# Reading a binder surface on a bacterial agmatinase

## The target and its site

The target is agmatinase from an Aerophobetes bacterium, and the chain used here may be one domain of it. Agmatinases are enzymes that split agmatine into putrescine and urea. The binder is a minibinder, a small helical protein of 74 residues.

The site is a mosaic of helices, strand ends and loops. Greasy patches of valine, phenylalanine, isoleucine and proline lie beside charged lysines, arginines and glutamates, so a binder has to satisfy both kinds of surface. The structures and the outcomes described here all come from computation; nothing has been measured at the bench.

Target sequence: MNSENEMRSSPENPYILSFADLPPHLRDPEKSLVRIIPVPYEATVSYKGGTKEAPLAVIQASANLELWDEELSTQPCRVGISTFPPLKCSSAGPKATLTKIYEYVKENLIPDRFYVFIGGEHSITPGIVKAFSEKYPSVSVLQLDAHADLRNRYEGSFYNHACVMRRVAEYVVSFAQLGIRSLSQEEALYLRKNNIPHQTSLQILQSDKWKEIVDEKLSQVVYLTIDLDVLDPSIMPSVGTPEPGGLTWHKILEIIRYTASCKKIVGVDVVELSPIPGIVAPDFLVAKLIYKIIGYKFFKNDL

Starting binder sequence: ERFRLNDDDPEDEALDKDPDYQPIGGDGPRGRETIRQRRRRAREADDALQARFAEYEARGLSPEEAELAEIRRQ

Predicted starting complex, target first:
Amino acid sequence: MNSENEMRSSPENPYILSFADLPPHLRDPEKSLVRIIPVPYEATVSYKGGTKEAPLAVIQASANLELWDEELSTQPCRVGISTFPPLKCSSAGPKATLTKIYEYVKENLIPDRFYVFIGGEHSITPGIVKAFSEKYPSVSVLQLDAHADLRNRYEGSFYNHACVMRRVAEYVVSFAQLGIRSLSQEEALYLRKNNIPHQTSLQILQSDKWKEIVDEKLSQVVYLTIDLDVLDPSIMPSVGTPEPGGLTWHKILEIIRYTASCKKIVGVDVVELSPIPGIVAPDFLVAKLIYKIIGYKFFKNDL
Amino acid sequence: ERFRLNDDDPEDEALDKDPDYQPIGGDGPRGRETIRQRRRRAREADDALQARFAEYEARGLSPEEAELAEIRRQ
């Protein structure tokens, strides 16, 4: 009998699944270093699969993770991973939702814990980042994304998915973008005018210069936002706007591992998964990605 | 060279004055802070953090000891 697997389901809350279905001593919020925060926000909702469904799909898939990390030669879950109830989001639109997210995160941040937010739409990120910027005033943001999200206003709103990084830029000392391969002229001009550090997917394929961006252009304290459409659609089709020529599994891991080796990653969000019913591989990819991120955050010296 | 966002962008100034725009969570305890003011505060915090880590290094603290010192200072 394995004590880590003695009781993986939660009798205290059998309705709400916990990430990786860990035994109670590894998911206790008071003892755990990692806090999983589901944020099931989607601006427009039908009854079926969109980004609103992603947190549950990822947490369900995570029950199938093997807990041993063969790269790190450890079980990252030993730091404890607690899973919180899904955030309540406002139906009054993205501004109201961002305010609720900001207030929640502001009240819940503890300085010696690591937060992983599972979205939802990318539009949730500015609310989270604002709260982090108040706890970590020097925070910078690393965005992994096929899209720049640098429109100032889009379809009448300052607060939707196309505007994420313009809103983030209001609160942080710097940011950088990796994996960009789809943007408007407005966004391209903004990048150039403001000298925003970035690399396209093609540039990442052609060299390791993205390491210089991570190492030299960001402050020591980093919030990592991962739009899953940064990944190639061949492994991540479960996104709203798939763009060809994306990152491979090993490339995104390399970027995250390198970032964790030279920066303090204080929080992460993983956004824009739109689960495809009956097709679990993308959901499992996200669960495993989160587990790898936790591993790199806490066991980087074991590499 | 460390990258820092420009704090005198005319688009930010225009955004601060746009009646349809509001900072997330509304005004702070001292009233509305402009985008320029928020960035200046972030830049000052980053300068202070760098200065503290330089001091820790000069005192011979390991990276792990320096991180612990920062946690205790907060």

In the starting model, the binder's N-terminal segment runs along target residues 172–175 and 195–197. Its next loop sits near Phe158 and Glu170, and its second helix crosses Tyr171, Val173 and Pro137. This is the first working design, and each new design is compared with the working design of the moment.

## Residue 5 and the loops beside it

With Leu5 to Met and Asp18 to Tyr, the predicted affinity of the binder for the target falls sharply. Leu5 sits in the N-terminal loop, packed against the target's Ala169, Val172, Val173, Ser174 and Phe175, and its backbone hydrogen-bonds with that of Val173. Met5 keeps only Phe175. Tyr18 gains contact with Arg153, including a hydrogen bond, but the binder's Asp20 loses its salt bridge to that same arginine. The shrunken greasy contact at residue 5 probably contributes, though the two mutations can't be separated.

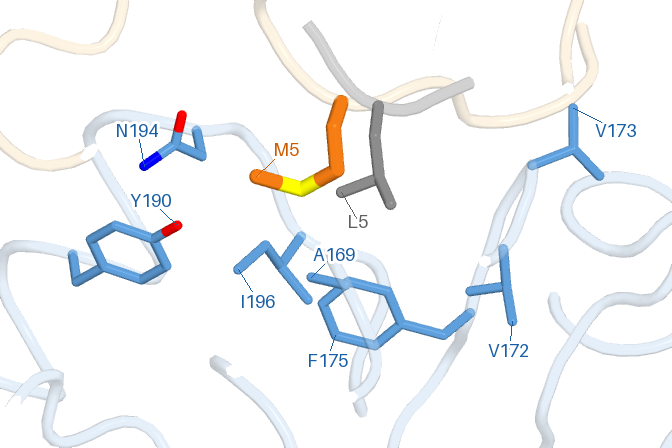
Leu5 to Met, with the old side chain in gray, the new one in orange and target residues in blue, among them Val172, Val173 and Phe175. The close-ups each come from a single predicted structure, whose polar contacts are dashed; the text counts only contacts that most of the models share.

Bearing the Tyr21 to Lys and Ala45 to Gln substitutions, the binder is predicted to bind the target less strongly. Tyr21, in the loop before helix 2, packs on the target's Phe158 and Glu170 and hydrogen-bonds to Glu170. Lys21 forms a salt bridge with Glu170 instead, but it also lies close to Arg167. Two positive charges side by side repel, which may offset the new bridge. On helix 2, Gln45 still rests on Pro137, as Ala45 did.

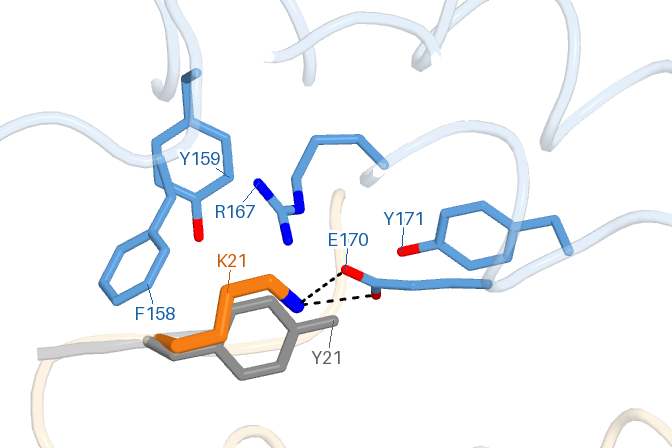
Tyr21 to Lys, shown with the target's Phe158, Arg167 and Glu170.

As a result of Glu11 to Asp, Asp46 to Lys and Glu64 to Asp, much of the predicted affinity toward the target is lost. The local contacts hardly show why. Asp11, on helix 1, keeps the salt bridge to the target's Arg166, and Lys46, on helix 2, still packs on Ser138 and Val173. Residue 64, on helix 3, merely loses a slight touch on Asn301. Some N-terminal contacts also disappear, including the backbone hydrogen bond between the binder's Phe3 and Lys217, but these don't account clearly for so large a drop.

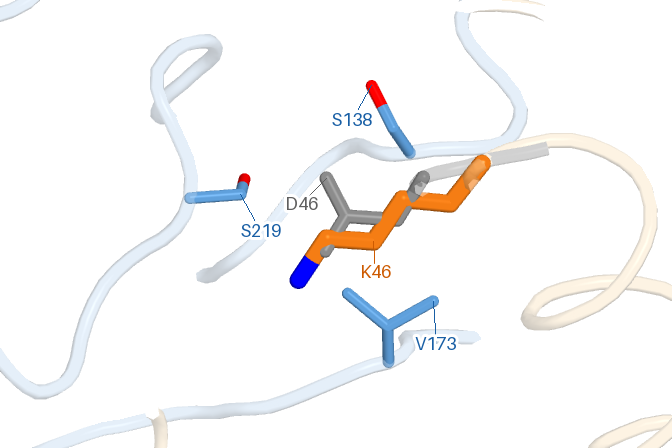
Asp46 to Lys, shown with the target's Ser138, Val173 and Ser219.

With Leu5 to Tyr and Pro10 to Thr, the binder's affinity for the target is predicted to fall. Tyr5 packs only on Ala169 and Phe175, leaving the two valines and Ser174, and the backbone hydrogen bond with Val173 is gone. Thr10, at the start of helix 1, just grazes Lys193, where Pro10 touched nothing. The likeliest reason is that Tyr5 gives up several contacts and makes none in exchange.

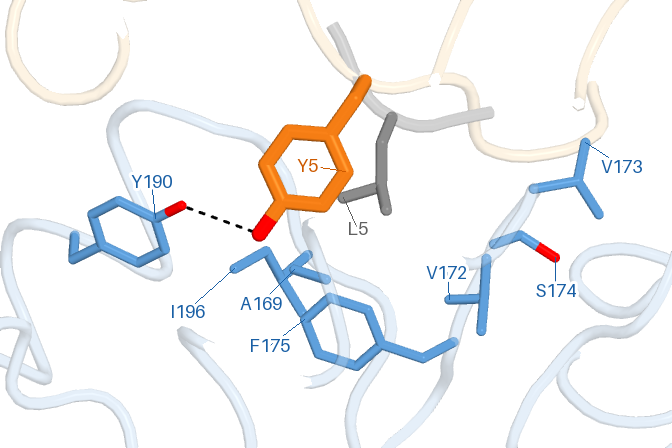
Leu5 to Tyr, shown with the target's Ala169, Val172, Val173 and Phe175.

Bearing Leu5 to Ile, Asp20 to Ser and Tyr21 to Ile together, the binder is expected to bind the target less strongly. Ile5 packs on the same five residues as Leu5, though without the backbone hydrogen bond to Val173. The changes in the next loop are larger: Ser20 no longer reaches Arg153, and Ile21 keeps Phe158 but not Glu170. Asp9 and Asn6 pick up new polar contacts, with Arg166 and Asn194. The loss of Asp20's negative charge opposite Arg153 may weigh more than these gains, but no variant here isolates it.

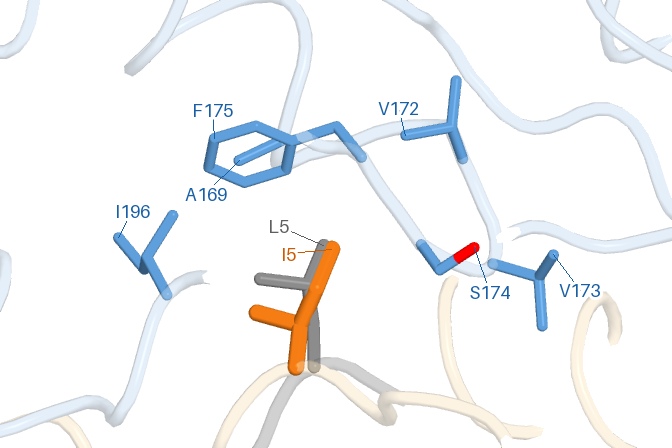
Leu5 to Ile, shown with the target's Ala169, Val172, Val173, Ser174 and Phe175.

## Residue 5 and the second helix

As a result of Tyr21 to Met, Arg38 to Glu and Ala42 to Leu, a large part of the modelled affinity toward the target is lost. The model doesn't settle on a dependable position for any of the three new side chains, so their contacts can't be read. What they replace is clear. Arg38, on helix 2, forms a salt bridge with Glu170, hydrogen-bonds to that residue's backbone and packs on Tyr171, while Ala42 sits on Val173. Glu38 would put a negative charge where a positive one had faced Glu170, a plausible source of repulsion.

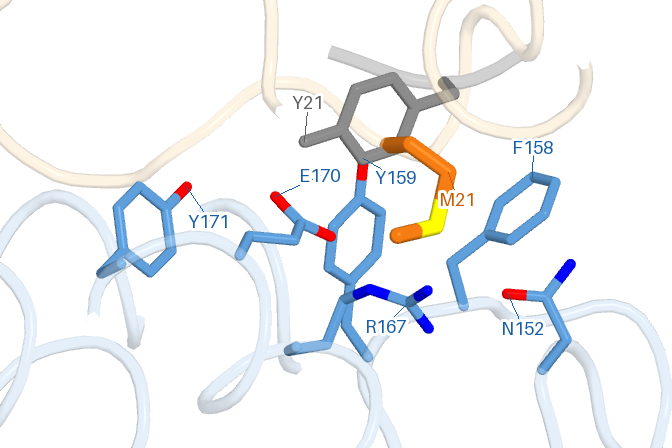
Tyr21 to Met, laid onto the earlier design's pose, with the target's Phe158, Arg167 and Glu170.

With Leu5 to Asn, Arg38 to Gln and Leu49 to Phe, the predicted affinity for the target drops steeply. Asn5 hydrogen-bonds through its side chain to the backbone of Ala169 and Val172 and keeps the backbone pairing with Val173, but its packing is reduced to Phe175. Gln38 retains Tyr171 and loses both the salt bridge and the hydrogen bond to Glu170. Phe49, farther along helix 2, packs on Ser138, which Leu49 only grazed. An uncharged Gln can't replace Arg38's charge pairing, and that may be part of the cost.

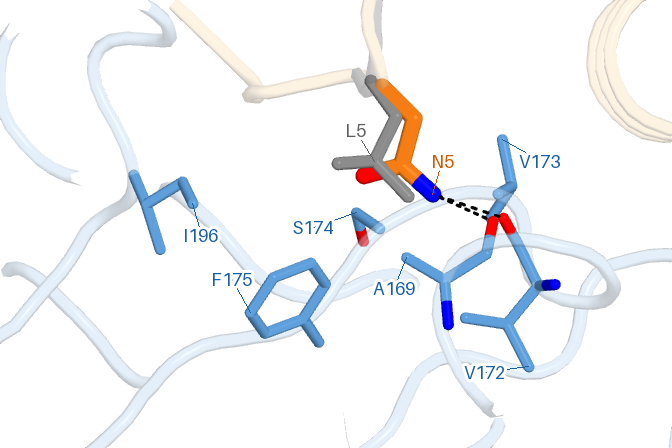
Leu5 to Asn, shown with the target's Ala169, Val172, Val173 and Phe175.

Bearing Leu5 to Trp and Pro10 to Gln, the binder is predicted to bind the target more strongly. Trp5 packs on Ala169, Phe175 and Ile196, and its side chain hydrogen-bonds to the backbone of Val172 and Val173. Residue 10 touches nothing before or after. Trp offers a broad aromatic surface as well as a polar group, which may suit a greasy patch with exposed backbone. Nearby, Asp9 gains a hydrogen bond to Asn194, and Tyr21 now also packs on Tyr159 and Arg167. Trp5 and Gln10 are carried forward.

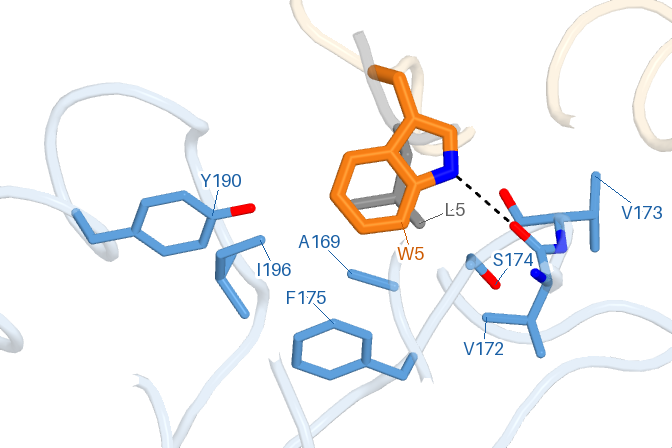
Leu5 to Trp, shown with the target's Ala169, Val172, Val173, Phe175 and Ile196.

## The far end: residue 49 and the third helix

As a result of Asp8 to Asn, Leu49 to Tyr and Glu67 to Asp, predicted affinity toward the target is gained. Tyr49 packs on the target's Gln220 and Val221, which Leu49 only brushed along with Ser138. Asn8, like Asp8, touches nothing. On helix 3, Asp67 gives up Glu67's salt bridge with Lys264 and keeps only a slight contact. The larger surface of Tyr49 may help, but the three mutations arrive together. All three join the working design.

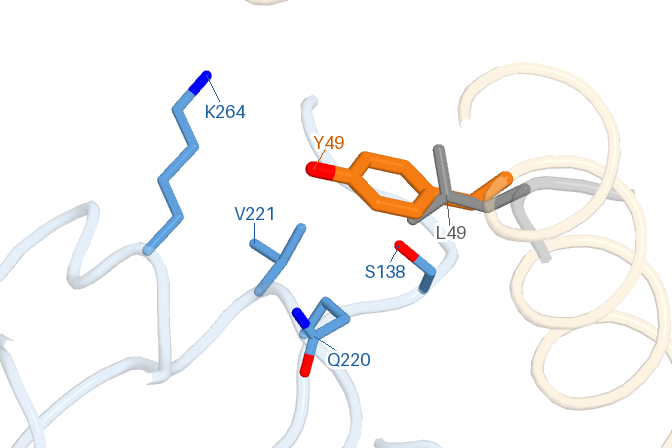
Leu49 to Tyr, shown with the target's Ser138, Gln220, Val221 and Lys264.

With Tyr49 to Leu, Ser62 to Thr and Ile71 to Asp, the binder's predicted affinity for the target stays about where it was. Leu49 packs on the same Gln220 and Val221 as Tyr49. Asp71, on helix 3, leaves Pro111 but keeps Asp112 and forms a salt bridge with Lys264. Thr62 barely meets Asn301. One reading is that Asp71's new charge pairing makes up for its lost greasy contact. The working design is unchanged, so Tyr49, Ser62 and Ile71 remain.

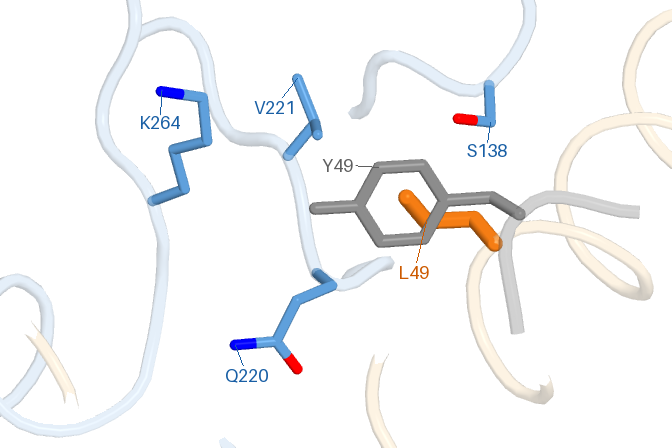
Tyr49 to Leu, shown with the target's Ser138, Gln220, Val221 and Lys264.

## Along the N-terminal segment

Bearing Arg2 to Asp, Tyr21 to Ile and Gln74 to Tyr, the binder is predicted to bind the target far less strongly. In the working design Tyr21 packs on Phe158, Tyr159, Arg167 and Glu170 and hydrogen-bonds to Glu170; Ile21 holds on to Phe158 alone. Asp2 loses a faint touch on Glu216, and Glu1's backbone hydrogen bonds to Glu216 and Lys217 vanish. At the C-terminus, Tyr74 still packs on Pro111 and Tyr136 but loses its predecessor's hydrogen bond to the backbone of Lys135. Ile has neither an aromatic ring nor a hydroxyl, which probably explains the thinner contact at residue 21.

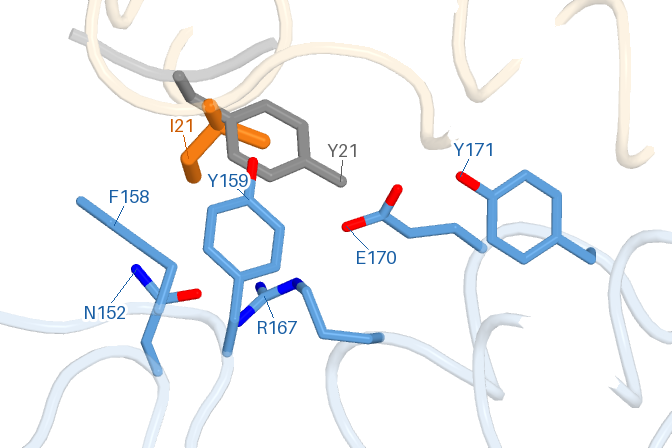
Tyr21 to Ile, shown with the target's Phe158, Tyr159, Arg167 and Glu170.

As a result of Trp5 to Leu and Glu64 to Ala, some predicted affinity toward the target is lost. Leu5 packs on Ala169, Ser174 and Phe175, without Trp5's contacts to Val173 and Ile196 or its hydrogen bonds to the backbone of Val172 and Val173. Glu64 had only a faint touch on Asn301, so the swap at residue 5 is the likelier cause: Leu has no polar group to hydrogen-bond with. Asp9 also loses its contacts with Lys193 and Asn194.

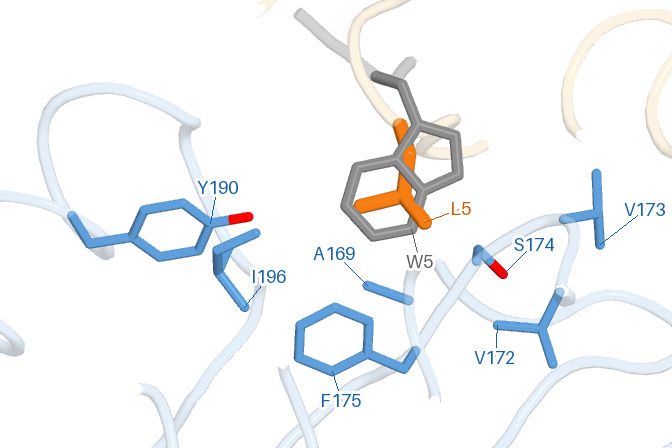
Trp5 to Leu, shown with the target's Ala169, Val172, Val173, Phe175 and Ile196.

With Phe3 to Leu, Ala42 to Arg and Glu64 to Ser, the modelled affinity for the target falls a long way. Phe3 packs on Ser174, Ile196, Pro197 and Lys217; Leu3 shifts to Val173, Lys217, Leu218 and Ser219. Arg42 actually gains contacts, with hydrogen bonds to Ser133 and to the backbone of Tyr171, yet the design fares much worse. Losing Phe3's aromatic surface may matter, but the contacts don't settle which mutation is to blame.

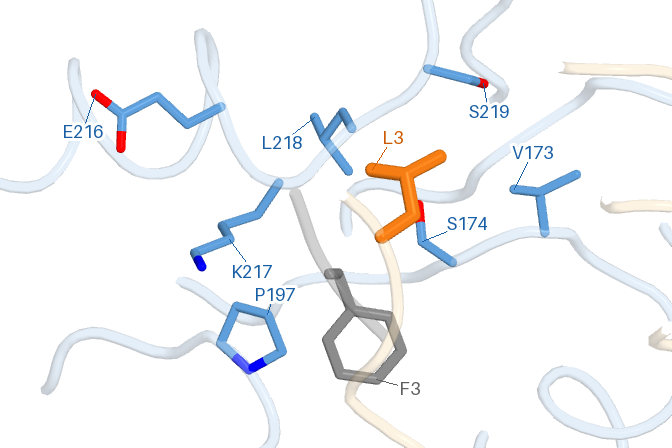
Phe3 to Leu, shown with the target's Ser174, Pro197, Lys217 and Leu218.

Bearing Asp9 to Ala and Pro23 to Gln, the binder is expected to bind the target much less strongly. Asp9 forms a salt bridge with Lys193 and hydrogen-bonds to Asn194, while Ala9 reaches nothing. Gln23 makes only faint contacts, as Pro23 did. The missing negative charge opposite Lys193 is the likely main loss. Trp5 shifts too, trading its hydrogen bonds at Val172 and Val173 for one to the backbone of Ala169.

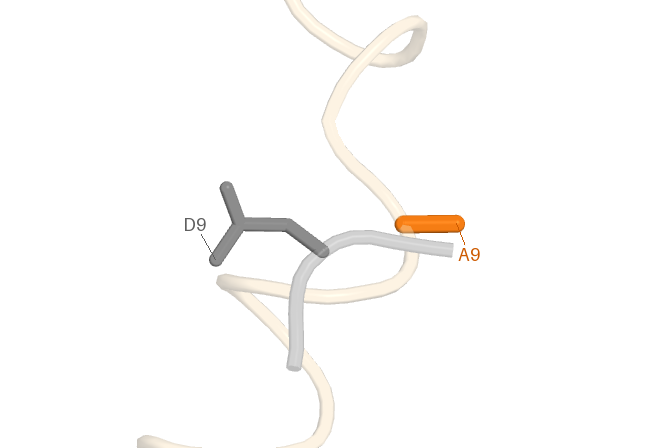
Asp9 to Ala, with the old binder laid onto the new pose; no target residue is close enough to be drawn.

## The loop before helix 2

As a result of Asp20 to Tyr, Gln22 to Trp and Pro29 to Glu, predicted affinity toward the target is lost. Tyr20 swaps the salt bridge with Arg153 for a light touch on Phe158. Trp22 keeps the backbone hydrogen bond to Tyr159 but no longer packs on Lys95, and Glu29 leaves Glu134, where Pro29 had rested. Tyr carries no negative charge to pair with Arg153, a likely part of the loss.

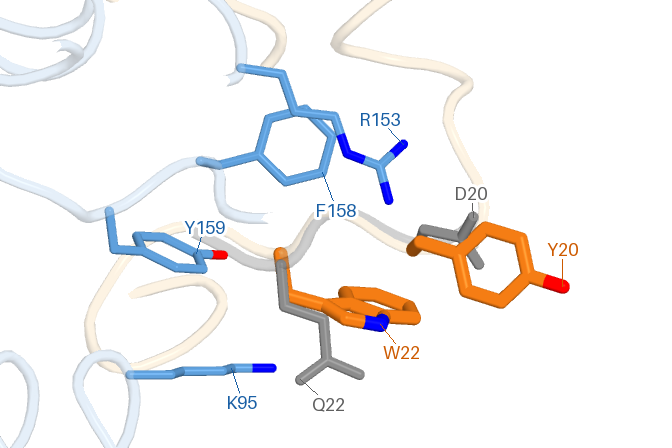
Asp20 to Tyr and Gln22 to Trp, shown with the target's Lys95, Arg153, Phe158 and Tyr159.

## The overall best design

The best design is the starting binder with Leu5 to Trp, Asp8 to Asn, Pro10 to Gln, Leu49 to Tyr and Glu67 to Asp. It is predicted to bind better than the start, and its modelled interface is confident.

Final binder sequence: ERFRWNDNDQEDEALDKDPDYQPIGGDGPRGRETIRQRRRRAREADDAYQARFAEYEARGLSPEEADLAEIRRQ

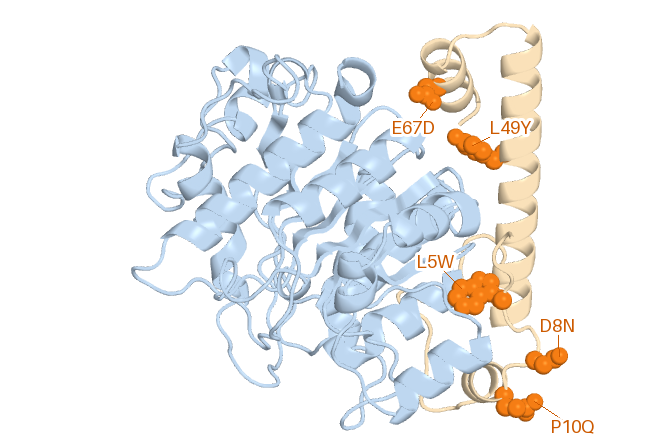
The whole final complex, with the target in pale blue, the binder in pale orange and the side chains that differ from the start as orange spheres.

## What this target wants from a binder

The predictions favor a large aromatic side chain at residue 5 that can also hydrogen-bond to the target's backbone. Trp does this; Leu, Ile, Met, Tyr and Asn all appear in weaker designs, so neither greasiness, an aromatic ring nor hydrogen bonding seems enough alone.

Around it, the predictions favor matching charge. Asp9 faces Lys193, Asp20 faces Arg153 and Arg38 faces Glu170, and every design that removes one of these charges is predicted to be weaker, although always alongside other mutations. Tyr21 combines aromatic packing with a hydrogen bond to Glu170, and designs with Lys, Ile or Met there all do worse. Phe3 looks worth keeping, on the evidence of a single combined design.

The far end seems more forgiving. Tyr and Leu at residue 49 both cover Gln220 and Val221, and residue 71 may tolerate Asp near Lys264. What the predictions advise against is trading away charge pairs, placing like charges together, or counting contacts alone: Arg42 gains several in a design that still falls far behind.